# Fitting an antibody to the sulfurtransferase TusB

An arginine on a TusB helix sits at the heart of this site, held between acidic side chains from both halves of an antibody Fv.

Target: MMNKSLYLLQSSFSATPAALEKLAQVYGPEDSVVLMGESVLQFQQPFLQRLDRIYVLDTDAEILAGQTSEHMQIISYAEFADLCLNYSRCIRLN

Starting antibody: VH: QVQLVQSGAEVKKPGASVKVSCKASGYTITNYAINWMRQAPGQGLEWMGWINARIGKTTYADKFQGRVTFTLDTSISTAYMELSRLRSDDTAVYYCARDTYLTGAFDYWGQGTLVTVSS VL: DVVMTQSPLSLPVTLGQPASISCRSSQSLLQYYPYAFLHWYLQKPGQSPQLLIYLASNRASGVPDRFSGSGSGTDFTLKISRVEAEDVGVYYCMQELNARGTFGQGTKLEIK

The predicted pose of the binder on its target:
């Protein structure tokens, strides 16, 4: 059966493109991404736009000042905890 | 070296369907998206949509929604575009192009496939 | 849908002279990078399109440095500092906001 990974992307705004490059090399069909901190500002990066869904914590979404996209799901901390339980592993990318 | 090779020209009647293939070589097809474009004779480029070759997600331009389907056979590194209920104004050269996930730009293009729709 | 409007649509240029092509979008292209999601392609006679500039201002591999792109928001420009015979063809801008592409009408560059 597939191993599915939840990738946690938390980098500075300027470091996020390099982290996305790493993610693009390892990302599998059943994997998911949570953007955290300043990385949320990169939510329109083309790799992310081609995914079914990306997750953003509601507290982190505040820096977007109301910007959203259809593939973005804003989640609470409780929903994030539930999400983690549905994956084989959580991998932090910087 | 990266190459996208498309299937040969096709002549179809109105109401038929056409399936154009795009065979990738020189890279791992699942590491990129494949976009489809067309160009009617003497006209500009028109984007039709893309397929994410890793996860199978598709997006179709509104104009083609309901008539076009993108598929993949990763075992032979080949993408397909099928357009149904053809009309004479679907006569065009159809291109596939690979999409760099990091920029969204189309860095390599197929040679094009002429599809002629005539009664 | 985002509409991309190019000007001019026909551009006759003397060899060795500069050329400039404008591309305007119907809505602002987002700029979370230093650049917008705006790309330029050249289609030489009888050939498939080829990438020239990506993300508004970055030259693709192998593209001579006489080509440059600039712009932000809704207004973008492709410049050729000195036109050469091999630059003949149709130039297209293309946007990719929300992963949904739109091409401009094309600008046909010819040597006069």
């Amino acid at each position: 059966m597939m191993n599915k990974s939840l990738y946690l992307l938390q980098s500075s705004f300027s470091a996020t493109p390099a982290a996305l490059e790493k993610l693009a090399q390892v990302y599998g069909p059943e994997d998911s991404v949570v953007l955290m901190g300043e990385s949320v500002l990169q939510f329109q990066q083309p790799f992310l736009q081609r995914l079914d869904r990306i997750y953003v914590l509601d507290t982190d979404a505040e820096i977007l000042a109301g910007q959203t996209s259809e593939h973005m799901q804003i989640i609470s901390y409780a929903e994030f905890a539930d999400l983690c339980l549905n994956y084989s592993r959580c991998i932090r990318l910087n | 070296q990266v190459q996208l090779v498309q299937s040969g020209a096709e002549v179809k009647k109105p109401g038929a369907s056409v399936k154009v293939s795009c065979k990738a070589s020189g890279y791992t097809i699942t590491n990129y998206a494949i976009n489809w474009m067309r160009q009617a004779p003497g006209q500009g480029l028109e984007w039709m949509g893309w397929i994410n070759a890793r996860i199978g997600k598709t997006t179709y331009a509104d104009k083609f929604q309901g008539r076009v389907t993108f598929t993949l056979d990763t075992s032979i590194s080949t993408a397909y575009m099928e357009l149904s209920r053809l009309r004479s104004d679907d006569t065009a050269v159809y291109y596939c192009a690979r999409d760099t996930y990091l920029t969204g730009a189309f860095d390599y293009w197929g040679q094009g496939t002429l599809v002629t729709v005539s009664s | 849908d985002v509409v991309m409007t190019q000007s001019p649509l026909s551009l006759p240029v003397t060899l060795g002279q500069p050329a400039s092509i404008s591309c305007r979008s119907s809505q602002s292209l987002l700029q979370y990078y230093p650049y917008a999601f705006l790309h330029w392609y050249l289609q030489k006679p009888g050939q498939s399109p080829q990438l020239l500039i990506y993300l508004a201002s970055n030259r693709a591999s192998g593209v001579p440095d006489r080509f440059s792109g600039s712009g932000s928001g809704t207004d973008f420009t492709l410049k050729i500092s000195r036109v050469e015979a091999e630059d003949v063809g149709v130039y297209y801008c293309m946007q990719e906001l929300n992963a949904r592409g739109t091409f401009g009408q094309g600008t046909k560059l010819e040597i006069k």

All structures here are computer models, and their effects on binding are predicted, not measured. Numbering runs sequentially along each chain, without an antibody scheme. Antibody residues are marked heavy-chain or light-chain; all others belong to TusB, including that arginine, Arg50.

## Round 1

What does heavy-chain Arg54Gln do? This CDR-H2 arginine lies against Tyr27 and hydrogen-bonds to the backbones of Ala24 and Tyr27.

Predicted binding is weaker than at the start. No reliable pose emerges, but the shorter, neutral glutamine may hold the target backbone less well.

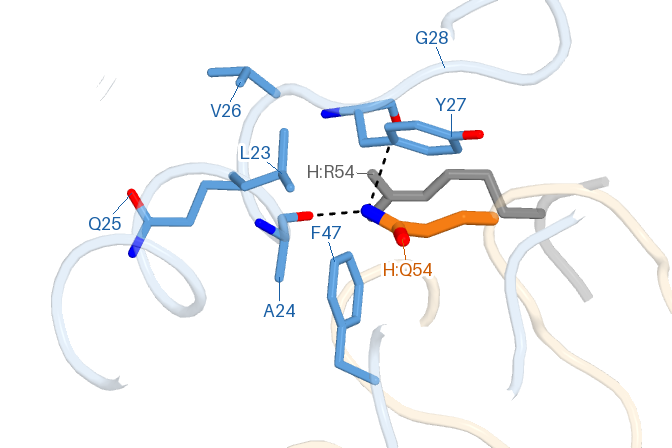
Heavy-chain Arg54Gln near Ala24 and Tyr27, with the old side chain gray, the new one orange and target residues blue. The close-ups each come from a single predicted structure, whose polar contacts are dashed; some don't hold up in repeat predictions, and the text doesn't count them.

## Round 2

How does heavy-chain Asn52Asp + Arg54Pro fare? It replaces the same arginine and a nearby asparagine that hydrogen-bonds to the Arg50 backbone.

The pair ranks far lower and cannot be placed with confidence. Proline's side chain donates no hydrogen bonds and aspartate may repel backbone oxygens, so either could be responsible.

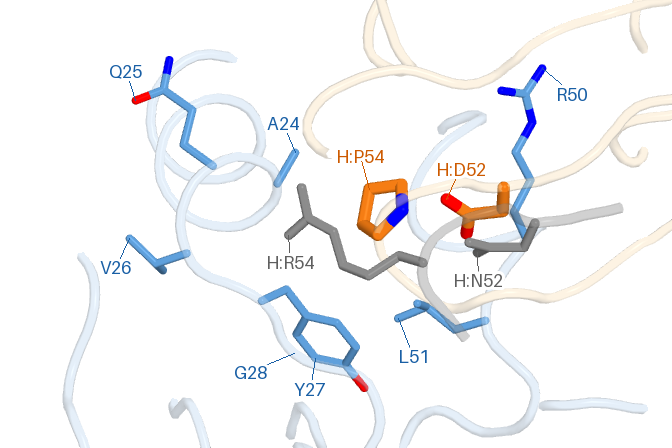
Heavy-chain Asn52Asp + Arg54Pro with Ala24, Tyr27 and Arg50.

## Round 3

What about heavy-chain Arg54Lys + Asp99Glu, which preserves both charges? The arginine grips the target backbone, while the CDR-H3 aspartate packs against Arg50 in a salt bridge.

Predicted binding is essentially unchanged, so the starting design stays. Lysine keeps the Ala24 bond and Tyr27 packing, and glutamate keeps the salt bridge, suggesting that charge matters more than exact shape.

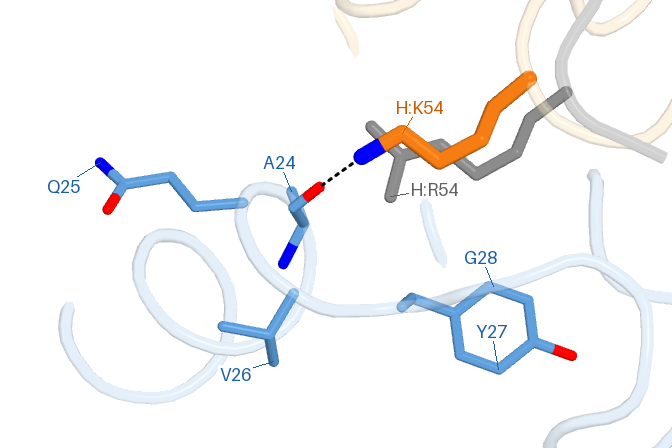
Heavy-chain Arg54Lys beside Ala24 and Tyr27.

## Round 4

What follows from heavy-chain Ile55Leu + light-chain Asn98Gln? The CDR-H2 isoleucine rests on Pro29 and Leu51; the CDR-L3 asparagine grazes Gln44 and Gln49.

Predicted binding is much weaker. Both edits are chemically mild, and without a dependable pose, contacts cannot explain the loss.

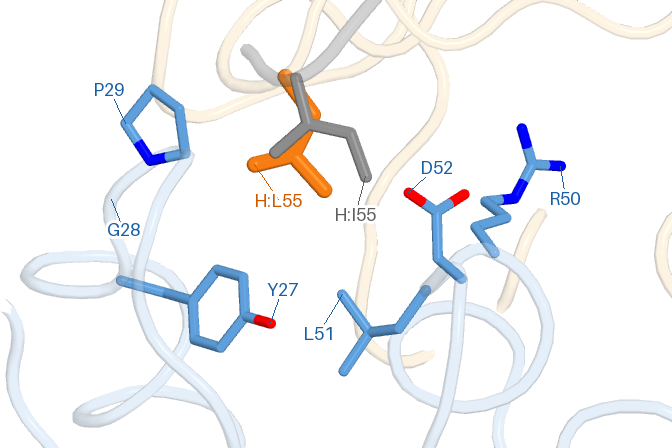
Heavy-chain Ile55Leu near Pro29 and Leu51.

## Round 5

How does the site respond to heavy-chain Gly104His + light-chain Asn98Met? The CDR-H3 glycine just reaches Pro46 and Arg50, and the asparagine skims Gln44 and Gln49.

Predicted binding is sharply reduced, and the pose is uncertain. Histidine may crowd the interface, or the asparagine, also replaced in round 4, may support its loop.

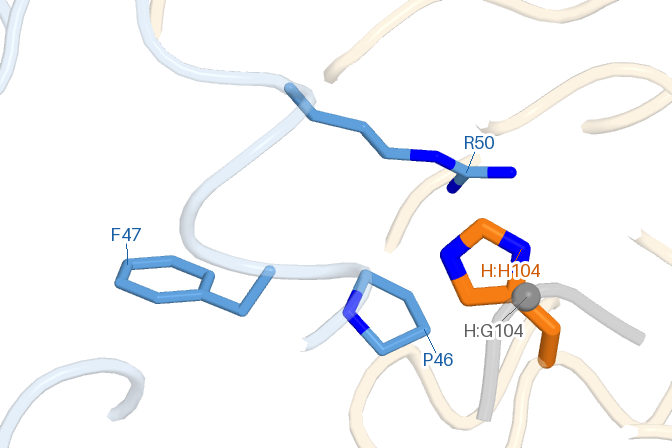
Heavy-chain Gly104His with Pro46, Phe47 and Arg50.

## Round 6

Does light-chain Tyr33Asn make a difference? This CDR-L1 ring only brushes Phe13 and Gln42.

The variant ranks about level and is not kept. Asparagine finds no lasting contact, but there was probably little to lose.

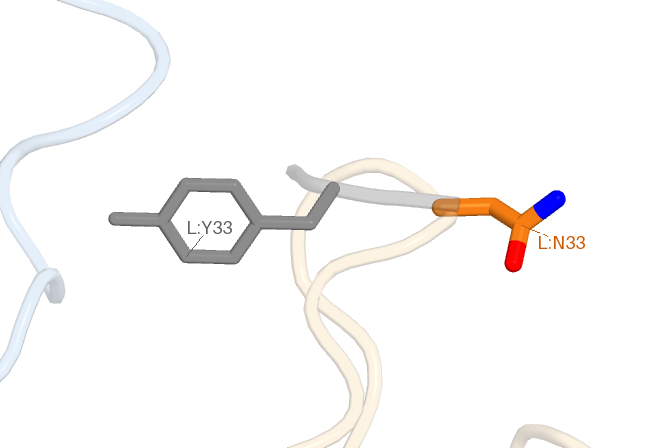
Light-chain Tyr33Asn, with the old binder laid onto the new pose and no target residue close enough to draw.

## Round 7

What happens with heavy-chain Tyr101Pro + light-chain Tyr32Leu? The CDR-H3 tyrosine lies against Phe47 and Arg50 and bonds backbone to backbone with Phe47. The CDR-L1 tyrosine touches Leu41, Phe43 and Gln67, hydrogen-bonding to the last.

Predicted binding is stronger, and both edits enter the best design so far. Proline retains the Phe47 bond and packing, while leucine settles against Phe13, Gln42 and Gln45. A stiffer CDR-H3 or a better-seated CDR-L1 could explain the gain; neither edit is tested alone.

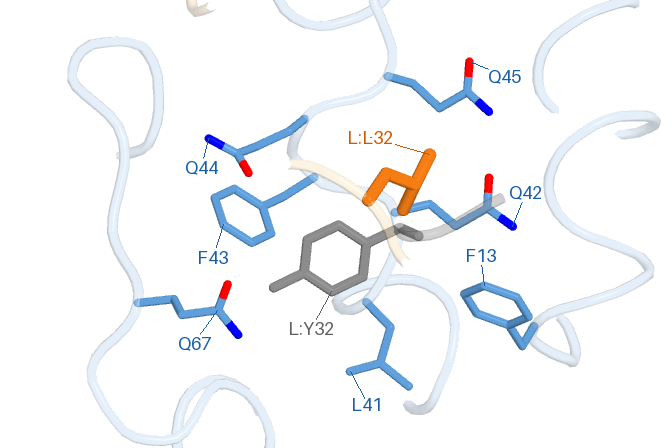
Light-chain Tyr32Leu among Phe13, Gln42, Gln45 and Gln67.

## Round 8

What is the effect of heavy-chain Leu102His? This CDR-H3 leucine now nestles against Pro17, Leu20 and Glu21.

The edit ranks lower than the best design so far. Of those partners, histidine keeps only Glu21, suggesting that a polar ring suits this largely nonpolar helical patch poorly.

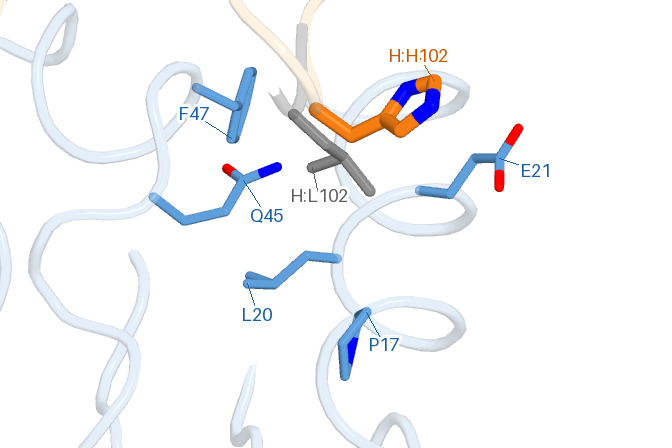
Heavy-chain Leu102His beside Pro17, Leu20 and Glu21.

## Round 9

Where does heavy-chain Asp99Gly + Thr103Val lead? In CDR-H3, the aspartate pairs with Arg50 and the threonine lightly touches Pro46.

Predicted binding is far weaker, with no trustworthy pose. Losing the salt bridge is a plausible cause, though a looser loop or the valine could contribute.

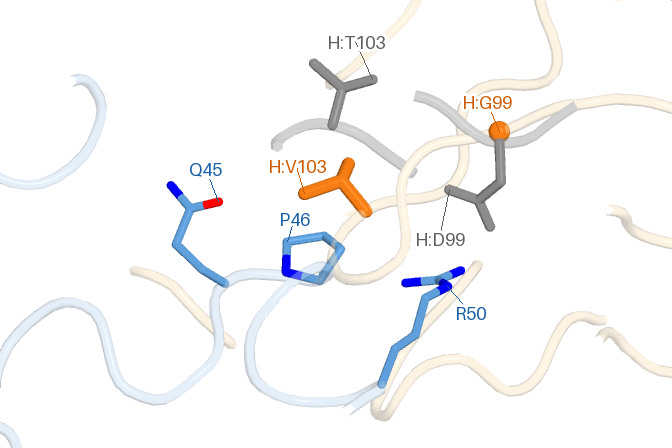
Heavy-chain Asp99Gly + Thr103Val laid onto the earlier design's pose, near Pro46 and Arg50.

## Round 10

What comes of heavy-chain Asn52Tyr? The asparagine now hydrogen-bonds to Tyr27 and the Arg50 backbone.

Predicted binding is greatly improved, and the edit is carried forward. Tyrosine packs against Phe47 and Arg50, heavy-chain Ile55 also reaches Phe47, and heavy-chain Arg54 gains Gln25 and Val26. This broader packing probably outweighs the lost hydrogen bonds, including one from heavy-chain Lys57 to Leu51.

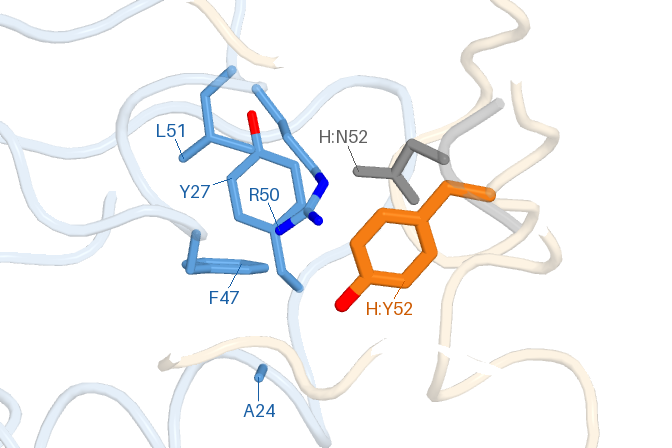
Heavy-chain Asn52Tyr with Tyr27, Phe47 and Arg50.

## Round 11

How does heavy-chain Lys57Arg compare? The CDR-H2 lysine bonds to the Arg50 backbone and forms a salt bridge with Asp52.

It ranks lower. Arginine keeps those interactions and adds a bond to the Leu51 backbone, but heavy-chain Ile55 loses Phe47 and heavy-chain Arg54 loses packing against Gln25 and Val26. The bulkier tip may shift the loop.

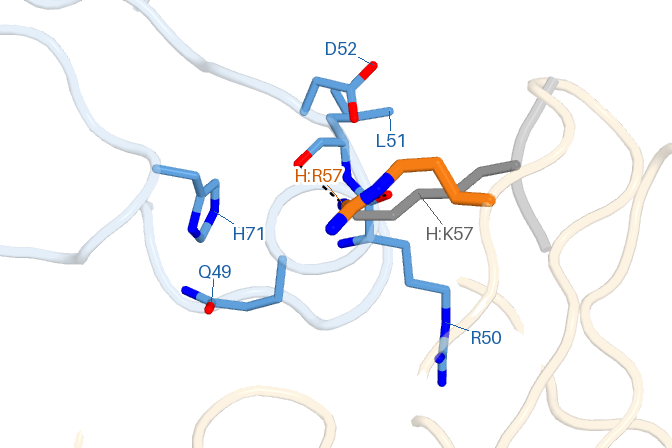
Heavy-chain Lys57Arg near Arg50, Leu51 and Asp52.

## Round 12

Does heavy-chain Thr100Asn matter? This CDR-H3 threonine makes only glancing contact with Arg50.

Predicted binding holds steady, and threonine stays. Asparagine is just as peripheral. Elsewhere, new hydrogen bonds to Gln42 and Gln45 may offset lost packing against Pro17 and Leu20.

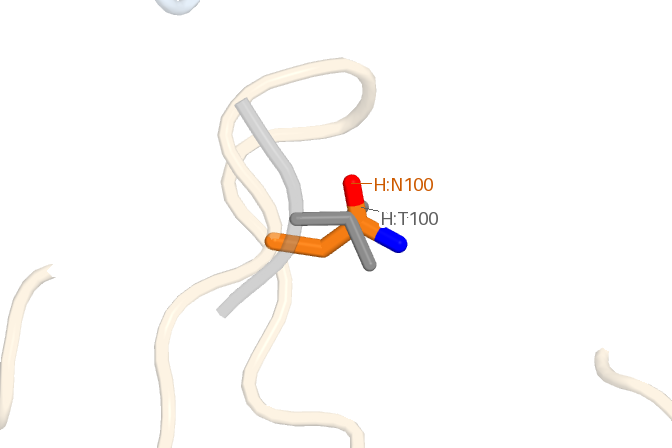
Heavy-chain Thr100Asn, with no target residue near enough to draw.

## Round 13

What does light-chain Tyr33Asn do in the current design, where the ring rests against Phe13 and Gln42?

Predicted binding is again about the same, and the edit is set aside. Asparagine merely skirts Phe13, Leu41 and Gln42, so the ring's packing seems to add little.

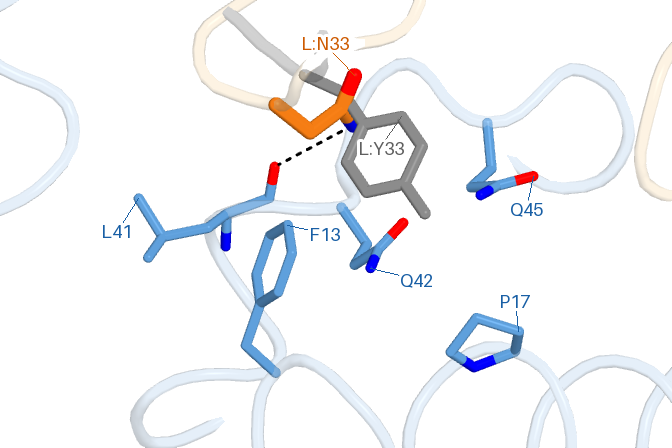
Light-chain Tyr33Asn with Phe13, Leu41 and Gln42.

## Round 14

What if heavy-chain Ile55Val removes one carbon? The isoleucine now contacts Tyr27, Phe47, Arg50 and Leu51.

The two designs rank alike, and isoleucine remains. Valine keeps all those partners except Arg50, so a smaller side chain that likewise branches near the backbone appears sufficient.

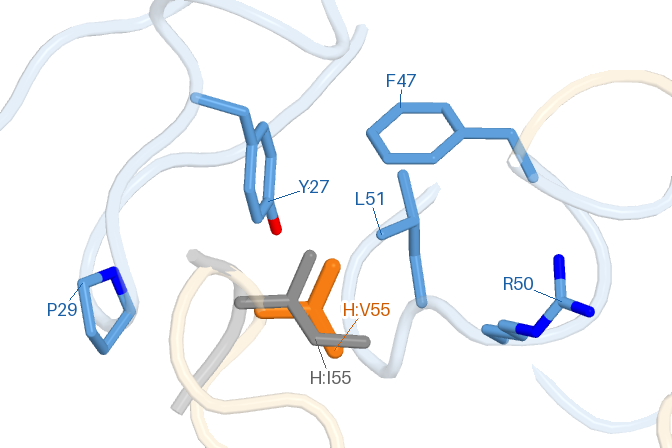
Heavy-chain Ile55Val among Tyr27, Phe47 and Leu51.

## Round 15

And heavy-chain Asn31Ser? This CDR-H1 asparagine sits at the fringe of Ala24 and Gln25.

Predicted binding is effectively unchanged, so the edit is not adopted. Serine has no consistent target contact, suggesting that the position contributes little.

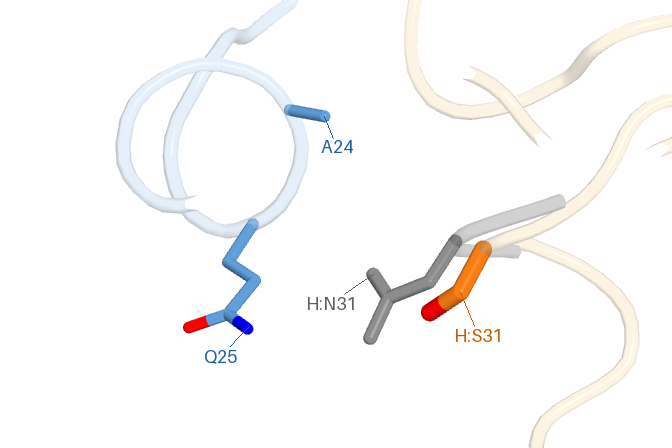
Heavy-chain Asn31Ser near Ala24 and Gln25.

## Round 16

How does heavy-chain Lys57Arg + light-chain Phe37Tyr perform? The lysine links Asp52 and the Arg50 backbone; the CDR-L1 phenylalanine covers Gln44, Pro46 and Gln49.

Predicted binding is reduced. Arginine adds hydrogen bonds to His71 and the Gln49 and Leu51 backbones, yet heavy-chain Ile55 again leaves Phe47, and the new tyrosine keeps only Pro46. Either loss of packing could be the cause.

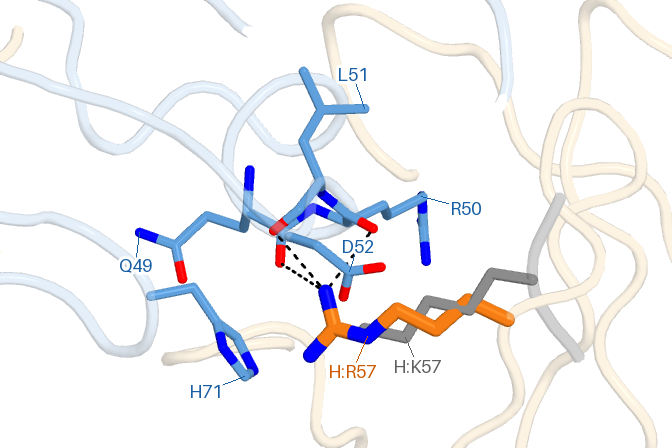
Heavy-chain Lys57Arg with Gln49, Arg50, Asp52 and His71.

## Round 17

What does heavy-chain Lys57Tyr bring? It puts a neutral ring where lysine meets Asp52 and the Arg50 backbone.

This variant ranks far lower. Tyrosine touches and hydrogen-bonds to Asp52, but the salt bridge and backbone bond vanish, and heavy-chain Ile55 loses Phe47 and Arg50. The position seems to need both positive charge and a slim shape.

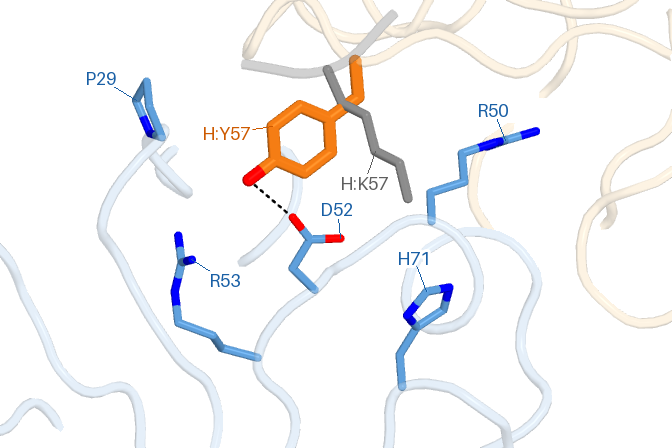
Heavy-chain Lys57Tyr beside Arg50 and Asp52.

## What does TusB want from a binder?

The overall best design comes from round 10 and ranks far higher than the start, with moderate confidence in its modelled interface. It carries heavy-chain Asn52Tyr + heavy-chain Tyr101Pro + light-chain Tyr32Leu.

Final antibody: VH: QVQLVQSGAEVKKPGASVKVSCKASGYTITNYAINWMRQAPGQGLEWMGWIYARIGKTTYADKFQGRVTFTLDTSISTAYMELSRLRSDDTAVYYCARDTPLTGAFDYWGQGTLVTVSS VL: DVVMTQSPLSLPVTLGQPASISCRSSQSLLQLYPYAFLHWYLQKPGQSPQLLIYLASNRASGVPDRFSGSGSGTDFTLKISRVEAEDVGVYYCMQELNARGTFGQGTKLEIK

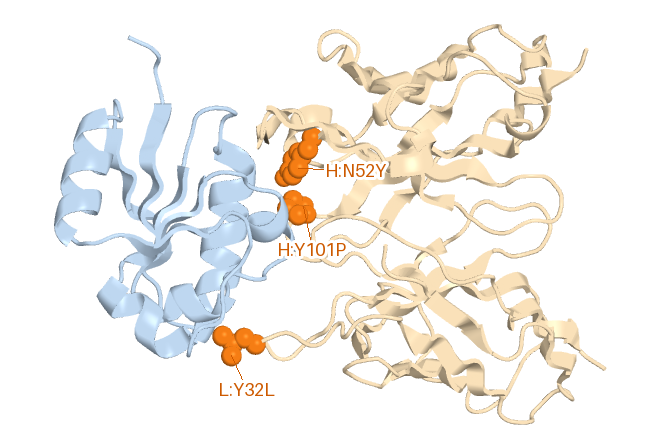
The whole final complex, with TusB pale blue, the antibody pale orange and side chains that differ from the start as orange spheres.

The predictions favor enclosing Arg50 and Phe47. Aromatic heavy-chain Trp50 and Tyr52 pack against Arg50, while an acid at heavy-chain position 99 pairs with its charge. That tyrosine, the only individually demonstrated gain in predicted binding, also covers Phe47 alongside heavy-chain Pro101 and Ile55, for which valine can substitute.

Around this core, they favor a long, positive side chain at heavy-chain position 54, lysine at heavy-chain 57 facing Asp52, and leucine at heavy-chain 102 against Pro17 and Leu20. Light-chain Leu32 and Phe37 line the flank near Gln44, although the leucine's contribution cannot be separated from the proline's. Heavy-chain positions 31 and 100 and light-chain 33 tolerate the small polar replacements tried.

The predictions argue against removing the charges at heavy-chain positions 54, 57 and probably 99, placing a polar ring against the Pro17 patch, or adding hydrogen bonds at the rim at the expense of packing around Phe47.